The target is the immunity protein Imm1 from Paenibacillus.

Target sequence: MYANDFNGEIVINTESQVVEFIRNRPAFNANQFIFTFEEIGIPQLCAFVRDDYCVLYFLDSEQKGTFASYGEDNIRDETITFYENVHGAEVVLASTMVITVKQMTDACTEFFKTKTRPTCIKWMEL

Starting nanobody (both chains are numbered sequentially): QVQLVESGGGLVQAGGSLRLSCAVSGRTFFNRAMGWFRQAPGKEREFVAGIRAIGGATYVADSAKGRFTISRDNAKNSVYLQMDSLKPEDTALYYCAALGPNSPGDVPEPENYDYWGQGTQVTVSS

A model of the two together, with the target as the first chain:
Amino acid sequence: MYANDFNGEIVINTESQVVEFIRNRPAFNANQFIFTFEEIGIPQLCAFVRDDYCVLYFLDSEQKGTFASYGEDNIRDETITFYENVHGAEVVLASTMVITVKQMTDACTEFFKTKTRPTCIKWMEL
Amino acid sequence: QVQLVESGGGLVQAGGSLRLSCAVSGRTFFNRAMGWFRQAPGKEREFVAGIRAIGGATYVADSAKGRFTISRDNAKNSVYLQMDSLKPEDTALYYCAALGPNSPGDVPEPENYDYWGQGTQVTVSS
């Protein structure tokens, strides 16, 4: 599996490598993870993390659709700021999309094993 | 590795319209902010328009505001620049560019872009 974060691209070959990789927080207590298998970059799992907030996107090759994570938590703020790179390029996302770090970990591990949209979290089609 | 190929340039009368396309290769297109820049002979390269990956926020230079529209199609790995109400001063070589994961996050700044196309010529006659 190809894996990208703020530090660049690596190849992941094991589940334990997925779990270790998604712990990295190079700047702002944040990261952006991009997981792919093919040179076309589809299917793709993308994960934003900052502090304990996570938002996931899935790009589906079969349905040609984009999906966003859907959380049920009562977050006080209407939006949460994430970052695209080490220089602090901001992405402001709806708090309703936010899931836990555990849910992110389970989703990334499932994507590594199945190459399909993770079933362990709720999704909203965009 | 990201490769960018611009198309849709040509000769057009003042007040006319053109649509530029940028075909993007590589597995991380969905995750990159994209920009259009232009360079007229003897001038510095200038920002025209940019688009964020997530949330799709757009940025348009003051000289093009209300006349040019940037969009992206993630299923086609493509970025578009719709140019309306063209003026002779819009004559330039137009470049598509992609932000790198290690670049500063400012969309208007050409120094923040790691990947560049070869450009497509736009010529606006009276």
């Amino acid at each position: 599996m190809y894996a990208n974060d703020f530090n660049g691209e690596i190849v992941i070959n094991t589940e334990s490598q997925v779990v270790e990789f998604i712990r990295n927080r190079p700047a702002f207590n944040a990261n952006q993870f991009i997981f792919t298998f093919e040179e076309i970059g589809i299917p793709q799992l993308c994960a934003f993390v900052r502090d304990d907030y996570c938002v996931l996107y899935f790009l589906d090759s079969e349905q040609k659709g984009t999906f966003a994570s859907y959380g049920e938590d009562n977050i006080r703020d209407e939006t949460i700021t994430f970052y695209e790179n080490v220089h602090g390029a901001e992405v402001v996302l709806a708090s309703t999309m936010v899931i836990t770090v555990k849910q992110m970990t389970d989703a990334c591990t499932e994507f590594f094993k199945t190459k399909t949209r993770p079933t362990c979290i709720k999704w909203m089609e965009l | 590795q990201v490769q960018l190929v611009e198309s849709g340039g040509g000769l057009v009368q003042a007040g006319g319209s053109l649509r530029l396309s940028c075909a993007v290769s590589g597995r991380t297109f969905f995750n990159r902010a994209m920009g259009w820049f232009r360079q007229a002979p003897g001038k510095e390269r200038e920002f025209v328009a940019g688009i964020r990956a997530i949330g799709g926020a757009t940025y348009v230079a003051d000289s093009a505001k209300g006349r040019f529209t940037i969009s992206r199609d993630n299923a086609k790995n493509s970025v578009y620049l719709q140019m309306d109400s063209l003026k002779p001063e819009d004559t330039a070589l137009y470049y598509c560019a992609a932000l790198g994961p290690n670049s500063p996050g400012d969309v208007p700044e050409p120094e923040n872009y790691d990947y560049w196309g070869q450009g497509t010529q736009v010529t606006v006659s009276s």

All structures and effects described here are predictions, and none rests on a binding measurement.

The first design, N31→L/P104→N, scores below the starting sequence. In CDR1, N31 lies against target I34 and hydrogen-bonds to target Q44, while P104 in CDR3 only grazes target H87. Leucine cannot make that side-chain hydrogen bond, which may be the cost, but the variant has no reliable pose to check this against.

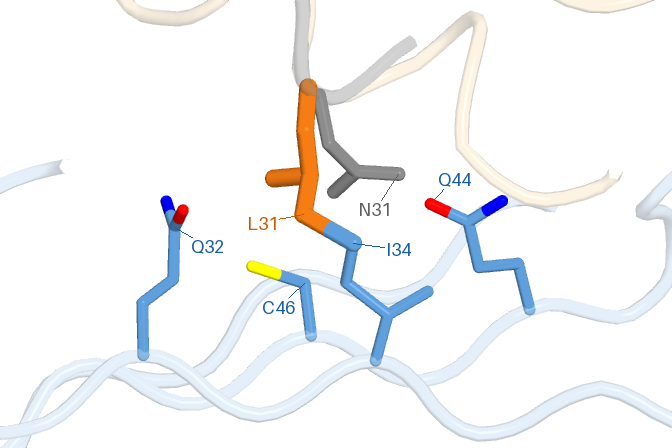
N31→L near target I34 and Q44, with the old side chain in gray, the new one in orange and target residues in blue. Each close-up shows one of several predicted models, with close polar atoms joined by dashes; only those that persist from model to model count as bonds in the text.

G26→N/S103→R is also predicted to bind worse. G26 in CDR1 skims target E39 and I40, and S103 in CDR3 makes a backbone hydrogen bond to target N85. A bulky arginine might disturb that loop contact, though the new binding mode is uncertain and either substitution could be responsible.

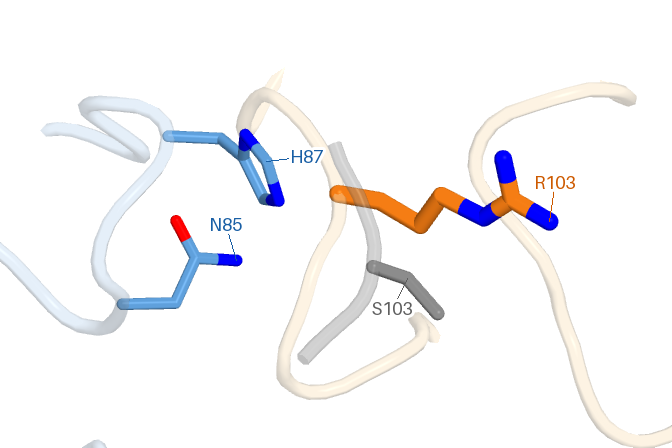
S103→R beside target N85 and H87.

With G26→Y/F30→S, the design comes out far behind in the prediction. F30 in CDR1 normally rests on target strand residues L59 and T66, and a small, polar serine would leave that patch uncovered. The model finds no convincing placement, so the effect of tyrosine at 26 cannot be read separately.

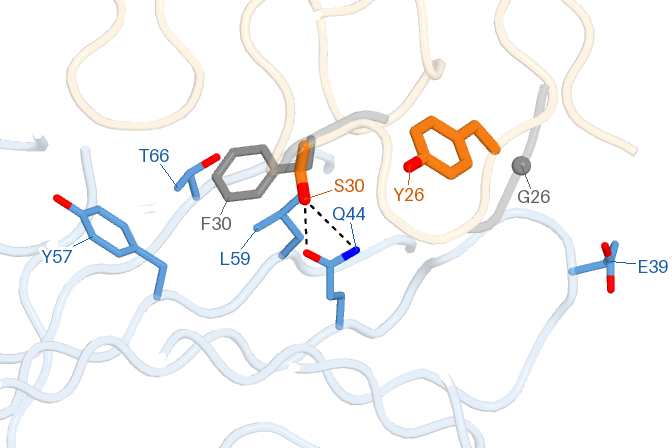
G26→Y and F30→S with target E39, Y57, L59 and T66.

The CDR3 pair N102→F/G105→Y is computed to be strongly unfavorable. In the parent sequence, N102 makes a backbone hydrogen bond to target H87, and G105 just reaches target A89. The variant does not dock reliably, perhaps because the added rings, or the loss of glycine's flexibility, reshape the loop.

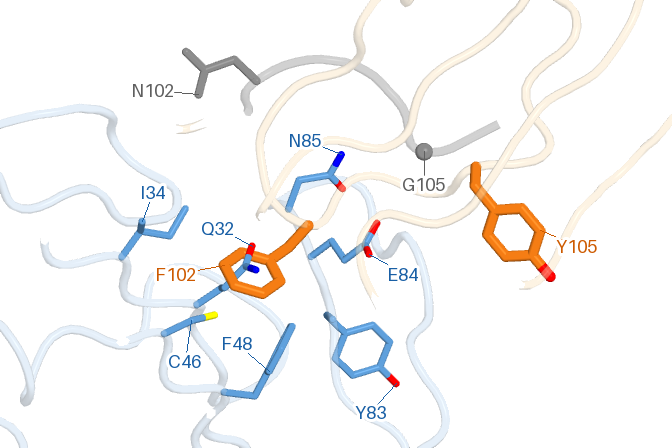
N102→F/G105→Y overlaid on the parent pose, near target F48, Y83, E84 and N85.

T28→S/N102→F scores far below the parent sequence and likewise lacks a dependable pose. Serine removes a methyl group from T28, a CDR1 residue that sits against target I34. Phenylalanine at 102 is common to this design and the previous one, which makes it a suspect, although it is never tested alone.

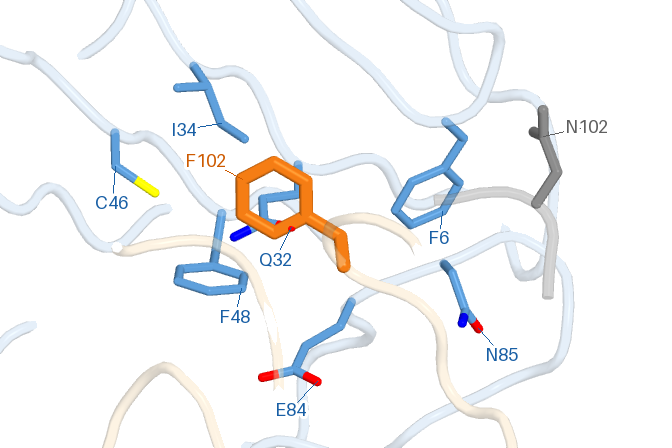
N102→F overlaid on the parent pose, near target F6, E84 and N85.

T28→Y/I54→Y is predicted to bind better, and it becomes the parent sequence. Where threonine touched only target I34, Y28 also reaches target N4 and E9 and hydrogen-bonds to E9. In CDR2, Y54 keeps isoleucine's contacts with target F48 and Y57, trading V91 and L93 for C46. Tyrosine plausibly suits both sites, offering a broad ring to lay on the strands and a hydroxyl for polar neighbors, but the credit cannot be divided. Elsewhere, binder R27 picks up target G41, framework N74 meets target L59, and binder N102 loses its bond to H87.

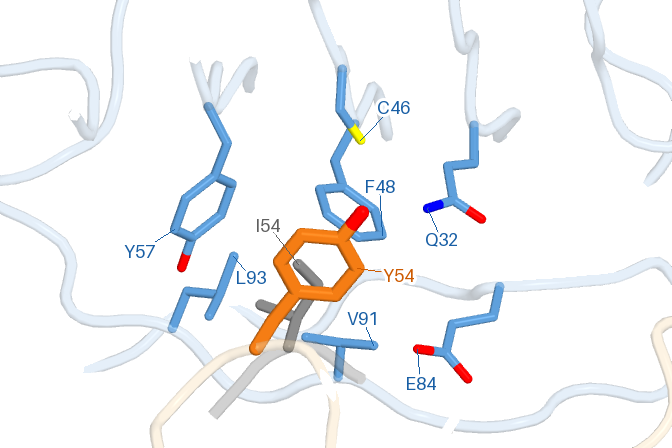
I54→Y among target C46, F48, Y57, V91 and L93.

On this new background, R32→Y is expected to hurt. Neither arginine nor tyrosine at this CDR1 position holds a steady contact with the target, so the contacts do not explain the drop.

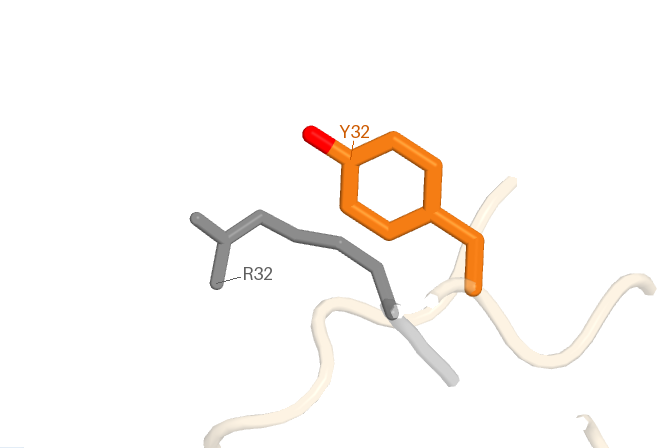
R32→Y, with no target residue close enough to draw.

For R27→K/Y54→S, predicted binding is much worse, with no trustworthy pose. R27 in CDR1 forms salt bridges with target E9 and E39, makes a backbone hydrogen bond to target Q44, and lies against target Y2, T36, E38, E39 and G41. Lysine keeps the charge but lacks the flat guanidinium group that can engage several partners at once. Serine at 54 also removes the ring from target C46, F48 and Y57, so either loss could matter.

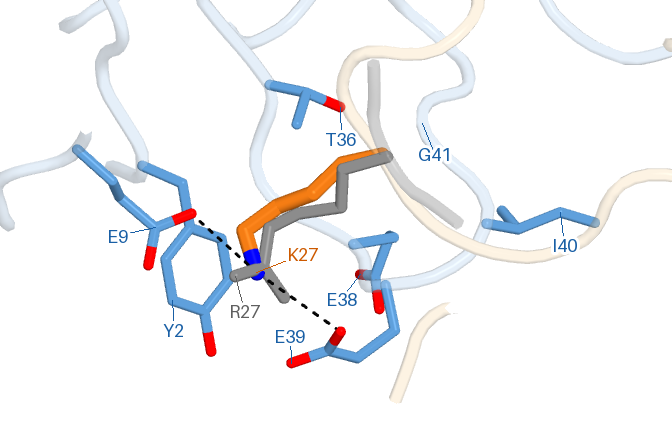
R27→K with target Y2, E9, T36 and E39.

Y28→S/P101→V lands far behind in the prediction. Serine is probably too short to span target N4, E9 and I34 as Y28 does. P101 in CDR3 makes a backbone hydrogen bond to target N85, and valine may loosen the loop that presents it. Both explanations are tentative because the variant's placement is unresolved.

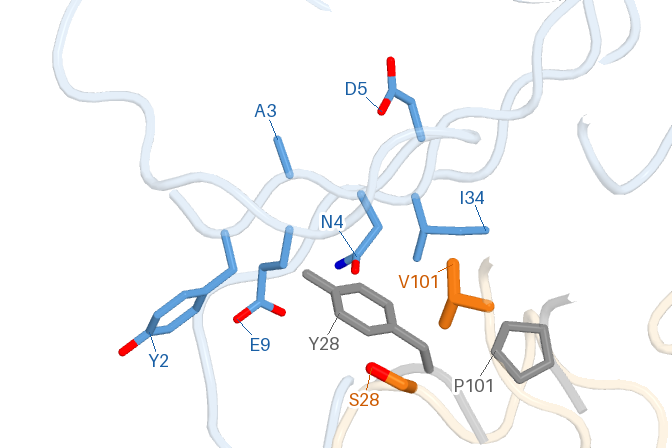
Y28→S/P101→V, shown with target N4, E9 and I34.

R27→H on its own scores far below the parent sequence. No reliable complex emerges, but the substitution is isolated this time. Histidine is shorter and mostly uncharged at neutral pH, so it probably cannot replace the salt bridges to target E9 and E39.

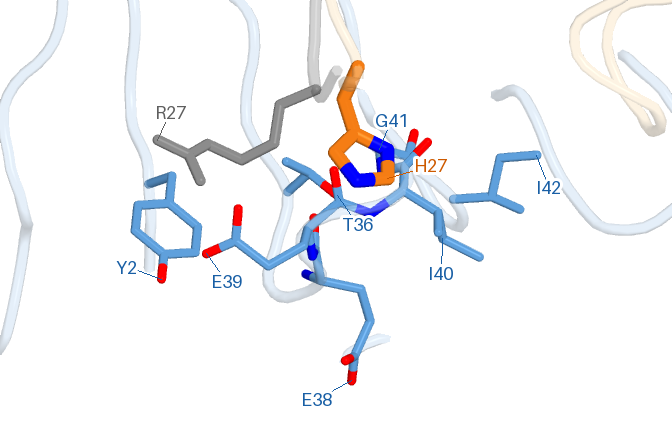
R27→H overlaid on the parent pose, near target Y2, T36 and E39.

The combination Y28→P/Y54→F is computed to be highly unfavorable and leaves the pose uncertain. Proline removes both the ring and the hydroxyl that reach target N4, E9 and I34, and it constrains the CDR1 backbone. Phenylalanine could still cover target C46, F48 and Y57, so it looks like the milder change, but this design cannot establish that.

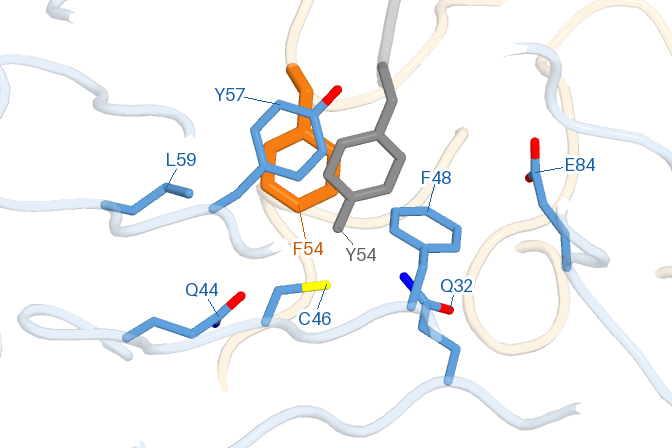
Y54→F near target Q32, C46, F48 and Y57.

R52→K/P104→S comes out ahead in the prediction, and both substitutions are carried forward. R52 in CDR2, which formed a salt bridge with target E84 at the start, only brushes E84 and E90 in the parent sequence, and lysine makes no lasting contact. S104 grazes target A89 much as proline did. These contacts offer no clear reason for the gain.

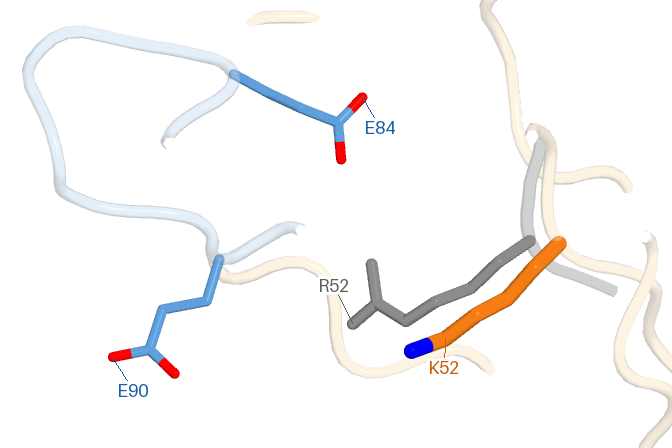
R52→K near target E84 and E90.

R27→Y is predicted to bind worse. The nanobody shifts, and Y27 keeps none of arginine's contacts, including the salt bridges to target E9 and E39. Binder Y28 also lets go of target N4, E9 and I34, while binder K52 gains a hydrogen bond to the backbone of target E90. This suggests that R27 helps hold its neighbor in place too.

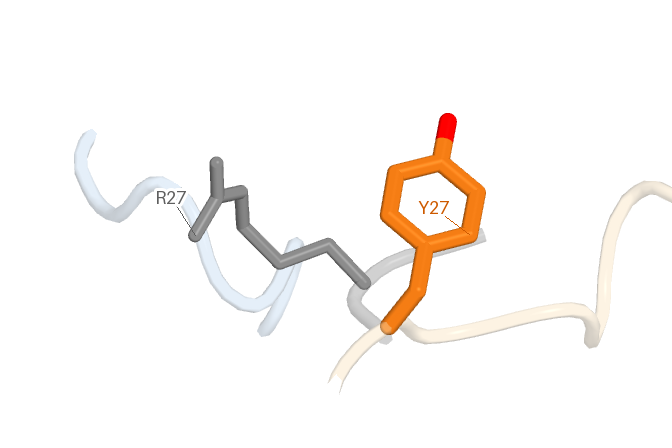
R27→Y with the earlier binder overlaid on the new pose, and no target residue close enough to draw.

G26→Y alone is expected to help, and it joins the parent sequence. Like glycine, tyrosine only skims target E39 and I40. Binder R27 actually loses its contacts with target E38 and G41 and its backbone-to-backbone bond with E39, so the contacts do not account for the improvement. The result does point toward F30→S as the problem in the earlier pair, although the background has since changed.

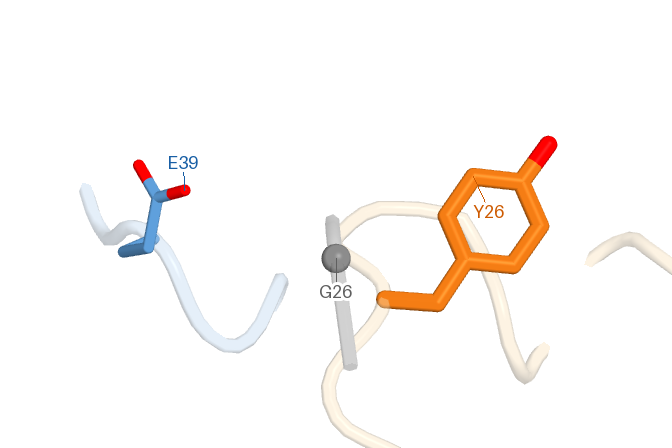
G26→Y beside target E39.

Repeating R27→Y with Y26 present gives a design that scores far below the parent sequence and has no credible pose. Arginine here still lies against target Y2, T36 and E39 and pairs with E9 and E39. A neutral ring presumably cannot satisfy those carboxylates.

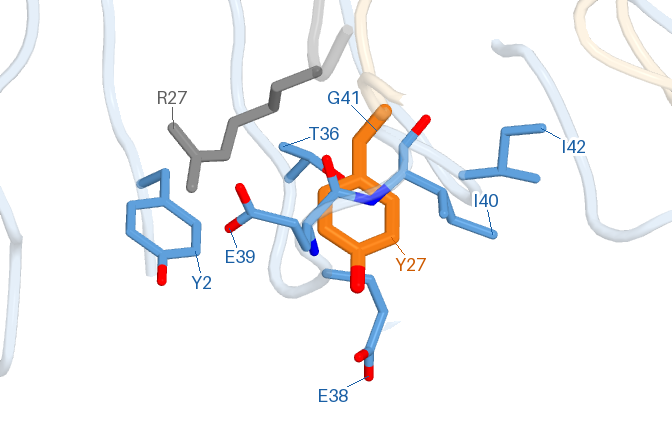
R27→Y overlaid on the parent pose, near target Y2, T36 and E39.

P101→H/N102→H is predicted to bind much worse. H101 keeps the backbone hydrogen bond to target N85 and adds a contact with target F6, while H102 touches target N85 and H87 as lightly as asparagine did. Nothing in these contacts explains the drop, though losing proline's rigidity is one possibility.

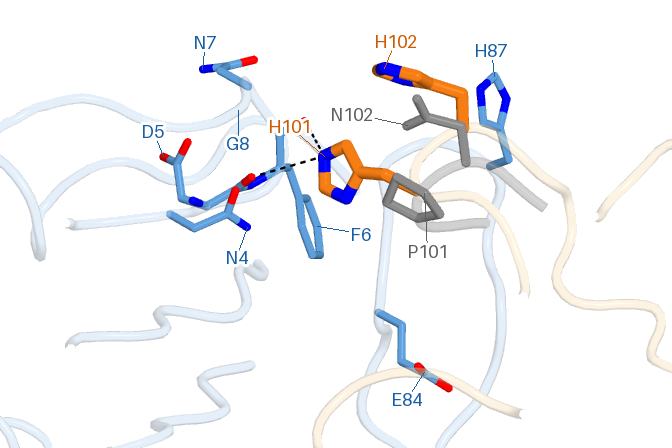
P101→H/N102→H near target F6, E84 and H87.

The best design overall is G26→Y/T28→Y/R52→K/I54→Y/P104→S, which scores far above the starting nanobody and has a confidently predicted interface.

Final sequence: QVQLVESGGGLVQAGGSLRLSCAVSYRYFFNRAMGWFRQAPGKEREFVAGIKAYGGATYVADSAKGRFTISRDNAKNSVYLQMDSLKPEDTALYYCAALGPNSSGDVPEPENYDYWGQGTQVTVSS

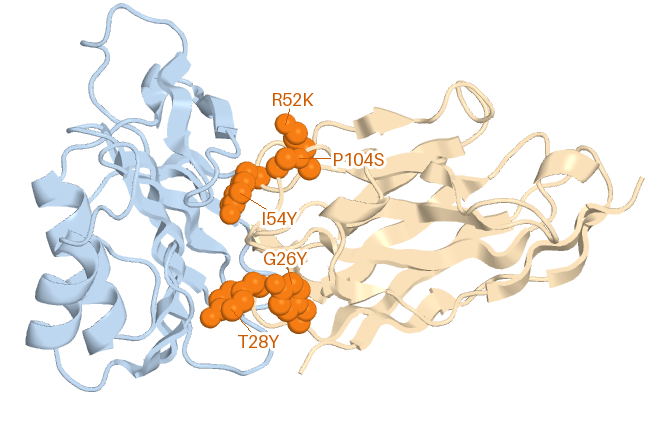
The final complex, with the target in pale blue, the binder in pale orange and the side chains that differ from the start as orange spheres.

Against this target, the predictions favor a long, positively charged side chain at binder position 27, where arginine pairs with target E9 and E39, together with aromatic rings on the target's strands. Binder Y28 covers N4 and I34 and hydrogen-bonds to E9, F30 covers Y57, L59 and T66, and Y54 covers C46, F48 and Y57 while hydrogen-bonding to Q32. Polar contacts complete the interface: binder N31 bonds to target Q44, and P101 and S103 make backbone hydrogen bonds to target N85. Framework N74, A75 and N77 reach target L59, E62 and I40, respectively, but their importance is untested. Tyrosine is also favored at binder position 26, for reasons the contacts do not reveal.

The predictions argue most clearly against replacing binder R27, and also against tyrosine at 32. Shrinking the rings at 28, 30 or 54, making 31 hydrophobic, or adding bulk at 101 to 103 looks risky too, although that evidence comes only from paired substitutions.